The target was a bacterial putative integron gene cassette protein.

Target sequence: MQEVLRNFAVFLMGQNFLLEVDGHESLQGFFVTVRVEEADEGAAAIAAIKRVRSIDLIAMALSRTLDLQPTIEVRVVHELPESIKMKDTELSLFPMSECD

Starting binder sequence: MSRSRRRALRRAARAAVDRRFRDNPRARPRASAFLRSLFRLLDSVEDYDDDEEGDDSLDDLVRLILRLFEAGFPELEREARAVRRVREARRRQ

Predicted starting complex, target first:
Amino acid sequence: MQEVLRNFAVFLMGQNFLLEVDGHESLQGFFVTVRVEEADEGAAAIAAIKRVRSIDLIAMALSRTLDLQPTIEVRVVHELPESIKMKDTELSLFPMSECD
Amino acid sequence: MSRSRRRALRRAARAAVDRRFRDNPRARPRASAFLRSLFRLLDSVEDYDDDEEGDDSLDDLVRLILRLFEAGFPELEREARAVRRVREARRRQ
Repeated sequence: MQEVLRNFAVFLMGQNFLLEVDGHESLQGFFVTVRVEEADEGAAAIAAIKRVRSIDLIAMALSRTLDLQPTIEVRVVHELPESIKMKDTELSLFPMSECD
Repeated sequence: MSRSRRRALRRAARAAVDRRFRDNPRARPRASAFLRSLFRLLDSVEDYDDDEEGDDSLDDLVRLILRLFEAGFPELEREARAVRRVREARRRQ
């Protein structure tokens, strides 16, 4: 039972979330970076996904948009040295592209 | 991270995004959101003293930023190319 927790910055991208923006629902993607403390990179990715899924805006969208197949992808898992202290970022939204 | 280094990183990131997506308007909303996400990350890192040249903490943060560009830029660029190819195919019909 020797578990040493390591600090990770995890960069995630979401796609196909139906979100309310300026009073209108539209299909959005997002970028977000979270800090998690876990034993390894695999655990960090799992914890980061859970953290993002628990964000109120995302959780509500997931309950409403399963037929839209929303996705959350881990893009970077980067271990932080002890000297770097960071907080989770806010979501950075972008409208999803539309084909003609 | 010092205030001047934070500003320099912001300028470099903006310039890199602008150069790669200047003529690609469908990619610009995602590129803009990526840049905002990067700025939010830089703002989320607490200030620390850069007492000596070669600070390991600064080097690690730069490495993280470069990894983010690799993860963000290839995806955005590939998507823009795919859309462009579909539009070109449609015009030939």

All structures here were computed, and every effect on binding is a prediction drawn from them, not a measurement.

## Design 1

Leu41Ile/Arg90Leu left computed binding about level with the starting binder, which remained the working design. In the binder's second helix, Leu41 had rested against target Thr33 and Met86. Isoleucine, equally hydrophobic but branched closer to the backbone, kept only Thr33. Binder position 90, in the third helix, had no lasting target contact either way. Hydrogen bonds from binder Ser57 to target Ser83 and binder Arg67 to target His78 also disappeared, at no evident net cost.

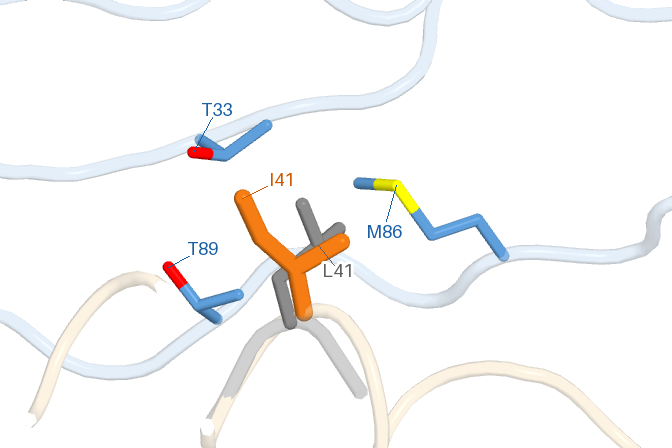
Leu41Ile beside target Thr33, Met86 and Thr89, with the old side chain gray, the new one orange and target residues blue. Each close-up shows one of several predicted models, with close polar atoms joined by dashes; some don't hold up in repeat predictions, and the text doesn't count them.

## Design 2

Arg30Val/Arg36Met/Ser44Tyr underperformed badly in silico. These second-helix residues had all touched the target: Arg30 lay against its Phe94, while Arg36 and Ser44 hydrogen-bonded to its backbone at Leu93 and Lys87, respectively. The variant could not be placed reliably on the target, so there were no new contacts to explain the loss.

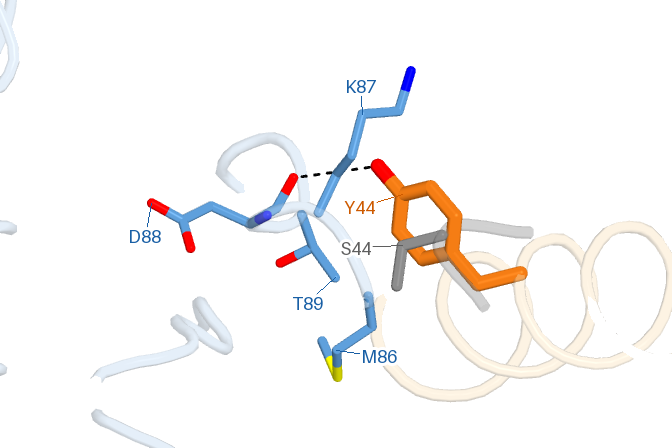
Ser44Tyr with target Met86, Lys87, Asp88 and Thr89.

## Design 3

With Glu46Lys/Glu79Asp, predicted binding was essentially unchanged, and the pair was not kept. Binder loop residue 46 stopped packing against target Lys85 but retained their backbone-to-backbone hydrogen bond, which needs no particular side chain. That bond, and a new contact between binder Val45 and target Met86, may explain why the charge reversal was tolerated. Binder position 79 stayed out of the interface.

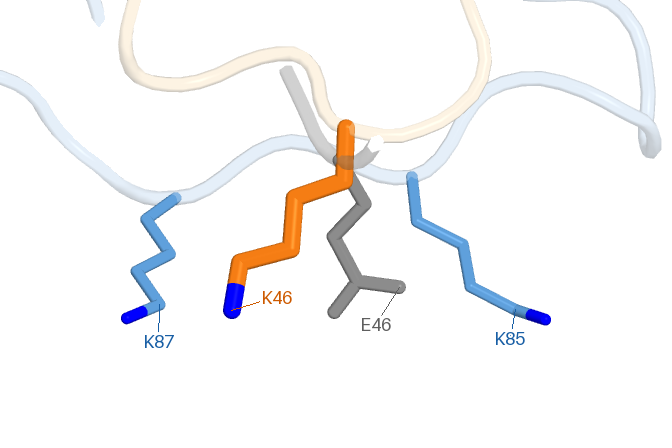
Glu46Lys near target Lys85 and Lys87.

## Design 4

Arg36His/Glu46Arg came out behind in the prediction. The shorter His36 gave up arginine's hydrogen bond to the backbone of target Leu93 and bonded to target Ser92 instead. Binder Arg40 lost its own bonds to target Leu91 and Ser92, suggesting competition for that spot. Arg46 kept only the backbone bond to target Lys85, as lysine had, so His36 seemed the likelier cause, although binder Ser44, near the loop, also lost a bond to target Lys87.

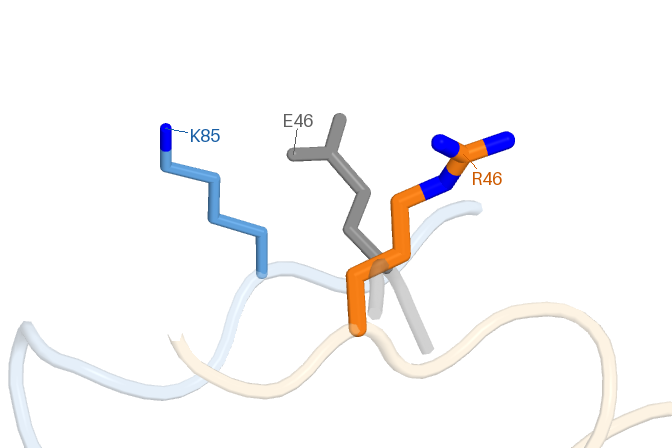
Glu46Arg next to target Lys85.

## Design 5

Leu64His/Arg90Lys brought a predicted gain and became the working design. In the third helix, Leu64 had leaned on target His78, whereas His64 met target Val76, and the binder shifted its position. Binder Tyr48 now reached target Ile84, binder Asp51 replaced Ser57 as the partner of target Ser83, and the backbone of binder Ser57 bonded to target His78. Binder Asp60 lost its bond to that histidine and its contact with target Pro81.

Since Lys90 made no stable target contact, the flat, polar ring of His64 probably favored this arrangement, though it was not tested alone.

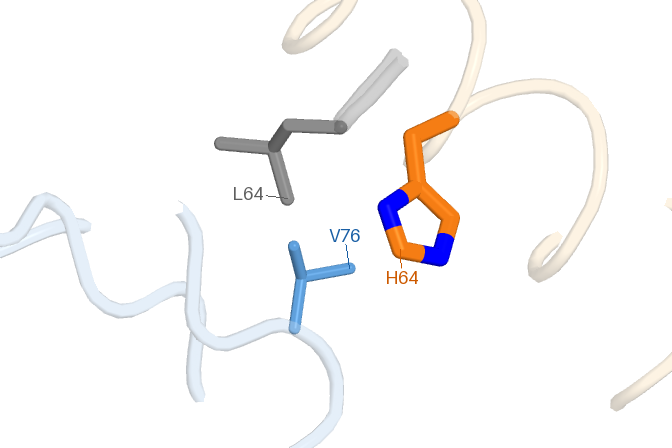
Leu64His with target Val76, the old binder superimposed on the new pose.

## Design 6

Computed binding went down with Ser44Asn/Val45Ile/Glu75Gln. Asn44 hydrogen-bonded to the target backbone at Lys87 and Asp88, Ile45 settled against target Met86, and Gln75 stayed clear of the interface. Added contacts thus did not guarantee a gain. Position 44 lost its backbone-to-backbone bond with target Lys87, which may have mattered more, but the contacts offered no firm explanation.

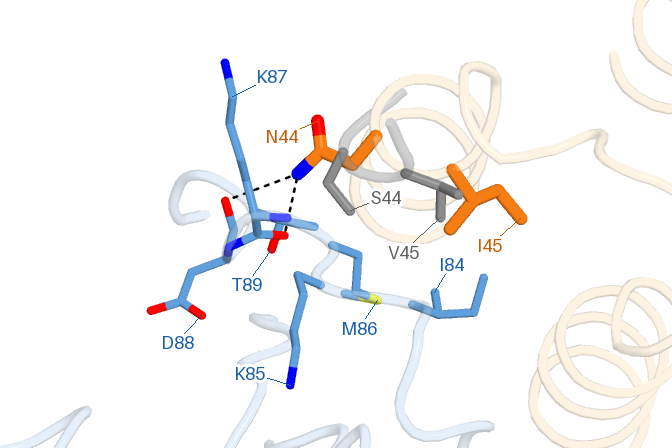
Ser44Asn/Val45Ile along the target stretch from Ile84 to Thr89.

## Design 7

Arg30Lys/Phe34Tyr produced a large predicted loss. Both second-helix positions kept their partners: target Phe31 and Phe94 for Lys30, and target Phe11 and Phe31 for Tyr34. Elsewhere, binder Glu46 and Ile65 lost packing against target Lys85 and Val76, respectively, and binder Ser57 lost a bond to target His78. Burying tyrosine's hydroxyl among nonpolar rings could be costly, but the contacts did not clearly account for so large a drop.

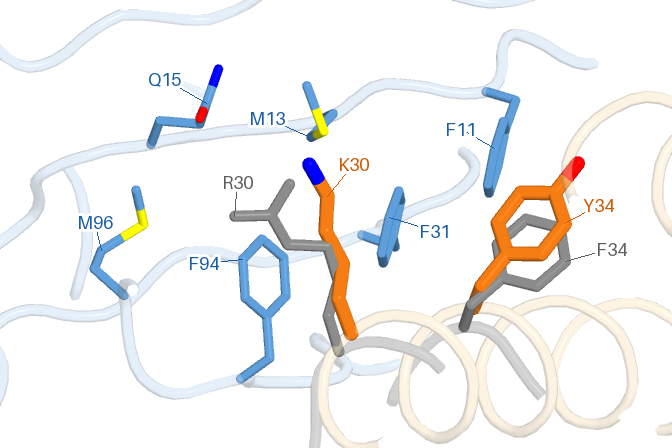
Arg30Lys/Phe34Tyr among target residues including Phe11, Phe31 and Phe94.

## Design 8

Arg40Lys/Asp60Glu/Leu68Phe outperformed the working design in silico, and all three replacements were carried forward. In the third helix, Leu68 had touched only target Val76, whereas Phe68 lay against target Phe11, Met13, Phe31 and Arg75. A broad aromatic ring suits such a largely hydrophobic patch. Glu60, one carbon longer than aspartate, turned a glancing contact with target His78 into packing.

Lys40 lost arginine's salt bridge to target Glu90, but kept the packing against target Thr89 and Glu90 and the hydrogen bonds to target Leu91 and Ser92. Phe68 was a plausible contributor, although its share could not be separated from the others.

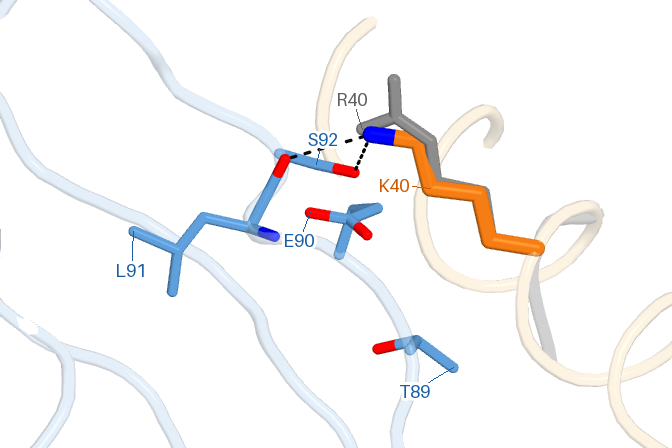
Arg40Lys alongside target Thr89, Glu90, Leu91 and Ser92.

## Design 9

Ser57Asp/His64Leu fell far behind the new working design in the prediction. Ser57, in the third helix, had hydrogen-bonded to target His78 and touched target Pro81. Asp57 engaged target Ser83 and Ile84 instead, while Leu64 returned from target Val76 to His78. The binder shifted, and its Asp51, Glu53 and Leu58 lost contacts with the target loop spanning Pro81 to Ile84. This resembled the starting arrangement, suggesting that leucine undid the shift of design 5.

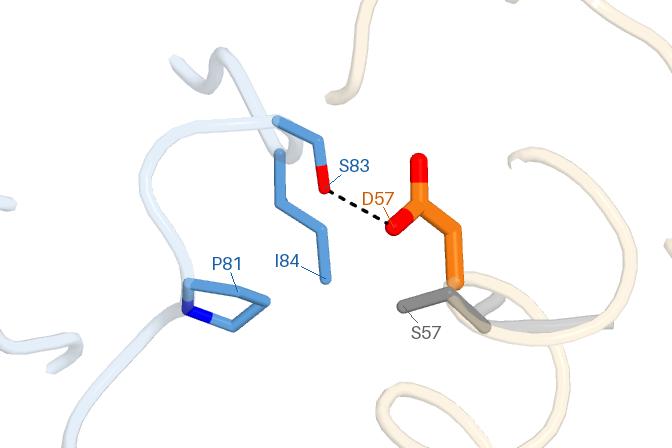
Ser57Asp with target Pro81, Ser83 and Ile84, the old binder overlaid on the new pose.

## Design 10

For Ser44Ala/His64Leu/Val86Gln, computed binding went down sharply. Ala44 kept the backbone-to-backbone bond with target Lys87 but lacked the hydroxyl for serine's additional bond, and binder position 86 remained outside the interface. Leu64 again moved from target Val76 to His78 as the binder shifted, and binder Asp51 and Glu53 again lost target Ser83 and Pro81. The recurrence strengthened the case for His64, though Ala44 may have added to the loss.

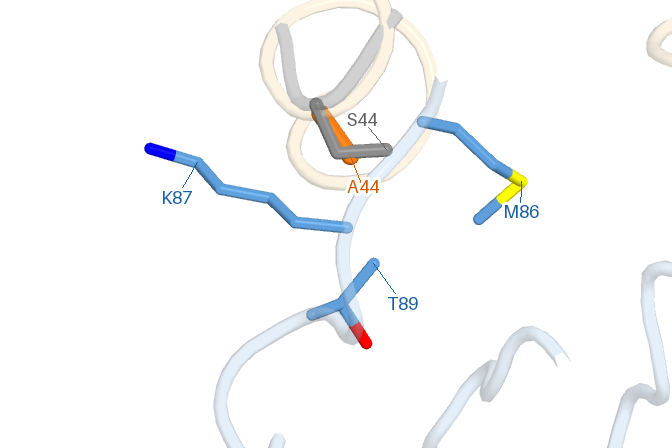
Ser44Ala near target Met86, Lys87 and Thr89.

## Design 11

Ser57Asp/Ala82Lys underperformed in silico. With binder His64 retained, Asp57 stayed against target His78 and Pro81, but the hydrogen bond from its backbone to His78 was gone. Binder Glu53 also lost target Pro81, and binder Phe68 lost target Met13. Binder position 82 had no persistent target contact, so the larger, charged aspartate probably fitted less well than serine.

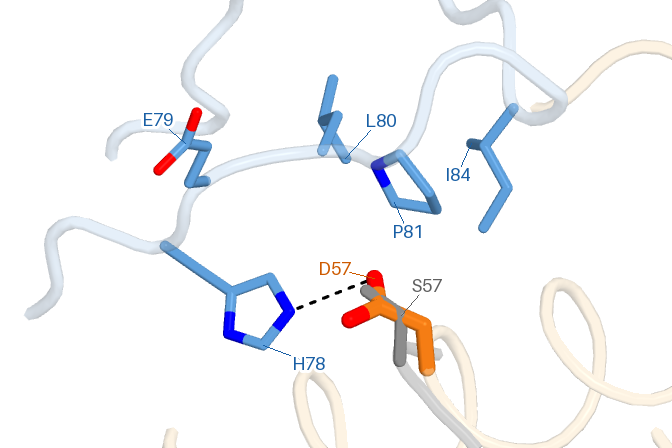
Ser57Asp beside target His78, Glu79, Leu80, Pro81 and Ile84.

## Design 12

Ala27Ile/Ser57Asp gave a predicted loss. Position 27, in the binder's second helix, held no target contact before or after. Asp57 again kept a side-chain bond to target His78 while losing the backbone one, and binder Tyr48 and Glu53 let go of target Ile84 and Pro81. Similar results with two different noncontacting companions pointed to aspartate as the likely cause.

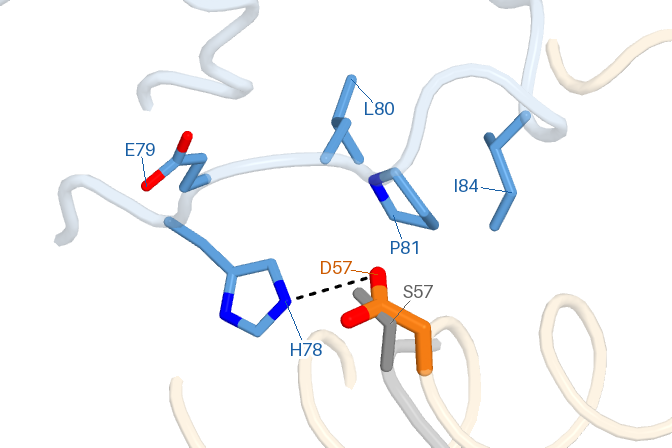
Ser57Asp with the target segment from His78 to Pro81 and target Ile84.

## Design 13

Ala27Arg/Glu46Tyr came out far behind in the prediction. Arg27 only grazed target Cys99 and Asp100. Tyr46 kept the backbone bond to target Lys85 without glutamate's packing, but that packing had also vanished in design 3 without net harm. More telling, perhaps, the binder shifted and its Tyr48, Asp51 and Glu53 lost target Ile84, Ser83 and Pro81, respectively. Either replacement could have prompted the move.

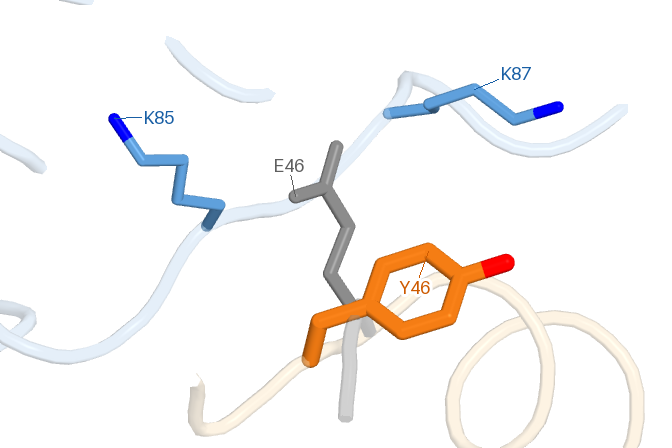
Glu46Tyr next to target Lys85 and Lys87.

## Design 14

Ser44Tyr/Tyr48Ile/Phe68Gln sent computed binding steeply down. Bulky Tyr44 lay against target Met86 and Lys87, trading serine's bonds to Lys87 for one to the backbone of target Lys85. Ile48 lost tyrosine's contact with target Ile84, and polar Gln68 left the aromatic patch for target Val76. The binder shifted, and its Glu46 lost the backbone bond to target Lys85. With several regions disturbed together, no single replacement could be blamed.

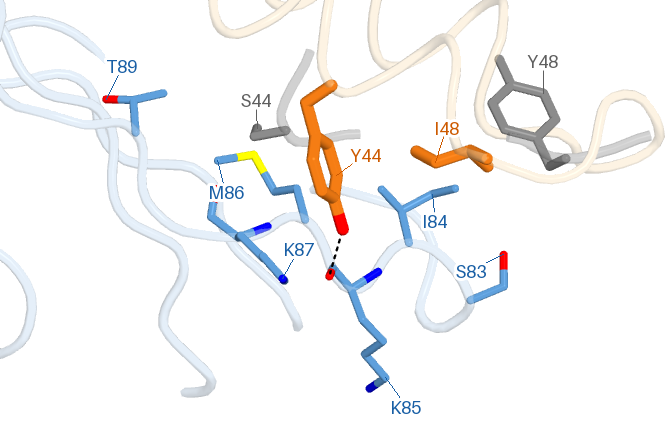
Ser44Tyr/Tyr48Ile along target Ser83 to Lys87, with target Thr89.

## Design 15

Arg26Asn/Ala27Ile/Ser57Ala made a poorer predicted binder. Arg26, in the second helix, had rested on target Asp100, while the shorter, neutral asparagine merely brushed target Glu98 and Cys99. Ile27 again found no partner. Ala57 kept target Pro81 but lost both hydrogen bonds to target His78, and a new bond from the backbone of binder Leu61 to that histidine apparently did not compensate. This fitted a preference for serine, although Asn26 may also have contributed.

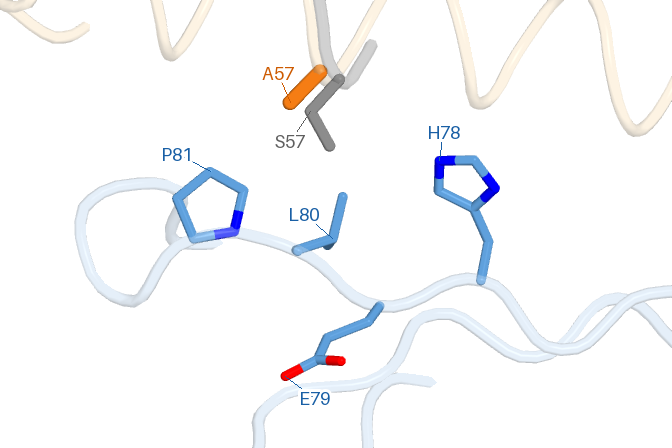
Ser57Ala near target His78, Glu79, Leu80 and Pro81.

## Design 16

Ala27His/Ile65Met roughly tied with the working design in silico and was not adopted. His27 formed no lasting target contact. In the third helix, Ile65 had touched target Phe11 and Val76, and methionine kept only Phe11. A flexible hydrophobic side chain seemed an adequate substitute here.

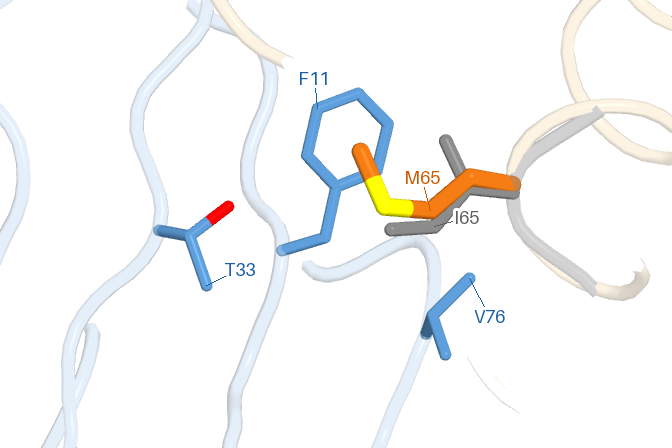
Ile65Met with target Phe11, Thr33 and Val76.

## Design 17

Asp51Ser/Phe68Tyr led to a predicted loss. In the binder loop, Ser51 dropped aspartate's hydrogen bond to target Ser83. Tyr68 kept target Arg75 but lost target Phe11, Met13 and Phe31, perhaps because its hydroxyl was poorly suited to that nonpolar surface. Either change could have accounted for the result.

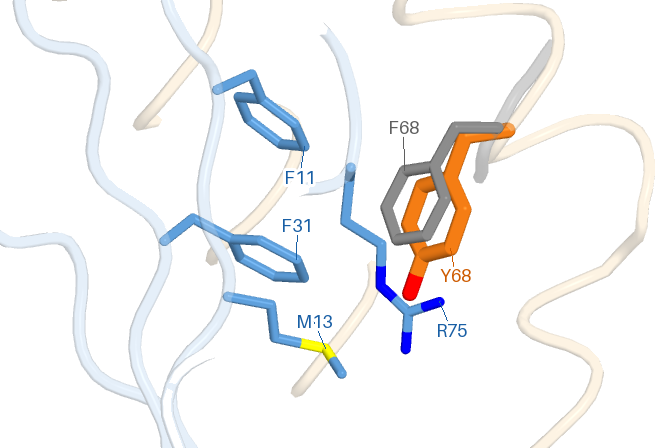
Phe68Tyr beside target Phe11, Met13, Phe31 and Arg75.

## The final design

Design 8 was the best overall and a far better predicted binder than the start. It carried Leu64His/Arg90Lys from design 5 together with its own Arg40Lys/Asp60Glu/Leu68Phe.

Final binder sequence: MSRSRRRALRRAARAAVDRRFRDNPRARPRASAFLRSLFKLLDSVEDYDDDEEGDDSLDELVRHILRFFEAGFPELEREARAVRRVREAKRRQ

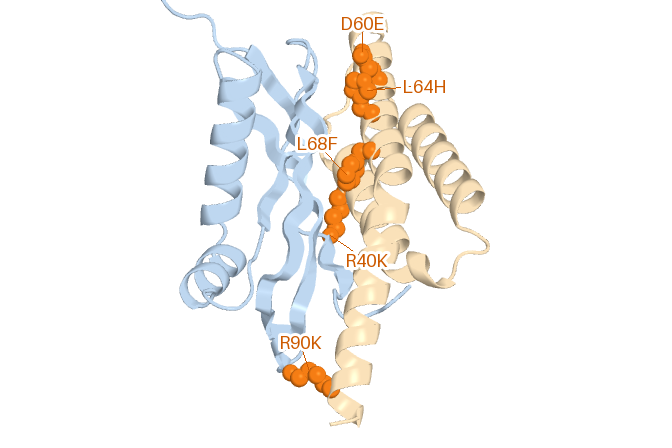
The whole final complex, with the target pale blue, the binder pale orange and side chains that differ from the start as orange spheres.

## What this target wants

Because replacements always came in groups, preferences at single positions remain inferences. The predictions favored hydrophobic cover for the target's strand surface around Phe11, Met13 and Phe31, supplied by binder Phe34 and Phe68. Leucine or isoleucine served at binder position 41, and isoleucine or methionine at 65.

They also favored histidine at binder position 64, against target Val76, and the small, hydrogen-bonding serine at 57, against target His78. In that arrangement, binder Tyr48, Asp51 and Glu53 held the target loop from Pro81 to Ile84. Further along, binder Glu46, Ser44, Lys40 and Arg36 bonded to the target backbone at Lys85, Lys87, Leu91 and Leu93, respectively. This suggested a small hydroxyl side chain at binder position 44 and long, basic ones at 36 and 40.

The predictions disfavored binders carrying tyrosine at 34 or 68, glutamine at 68, a return to leucine at 64, aspartate or alanine at 57, bulky tyrosine at 46, or any tested replacement of Arg36 or Ser44. Overall, they favored keeping the aromatic patch covered while preserving the hydrogen bonds and loop contacts around it.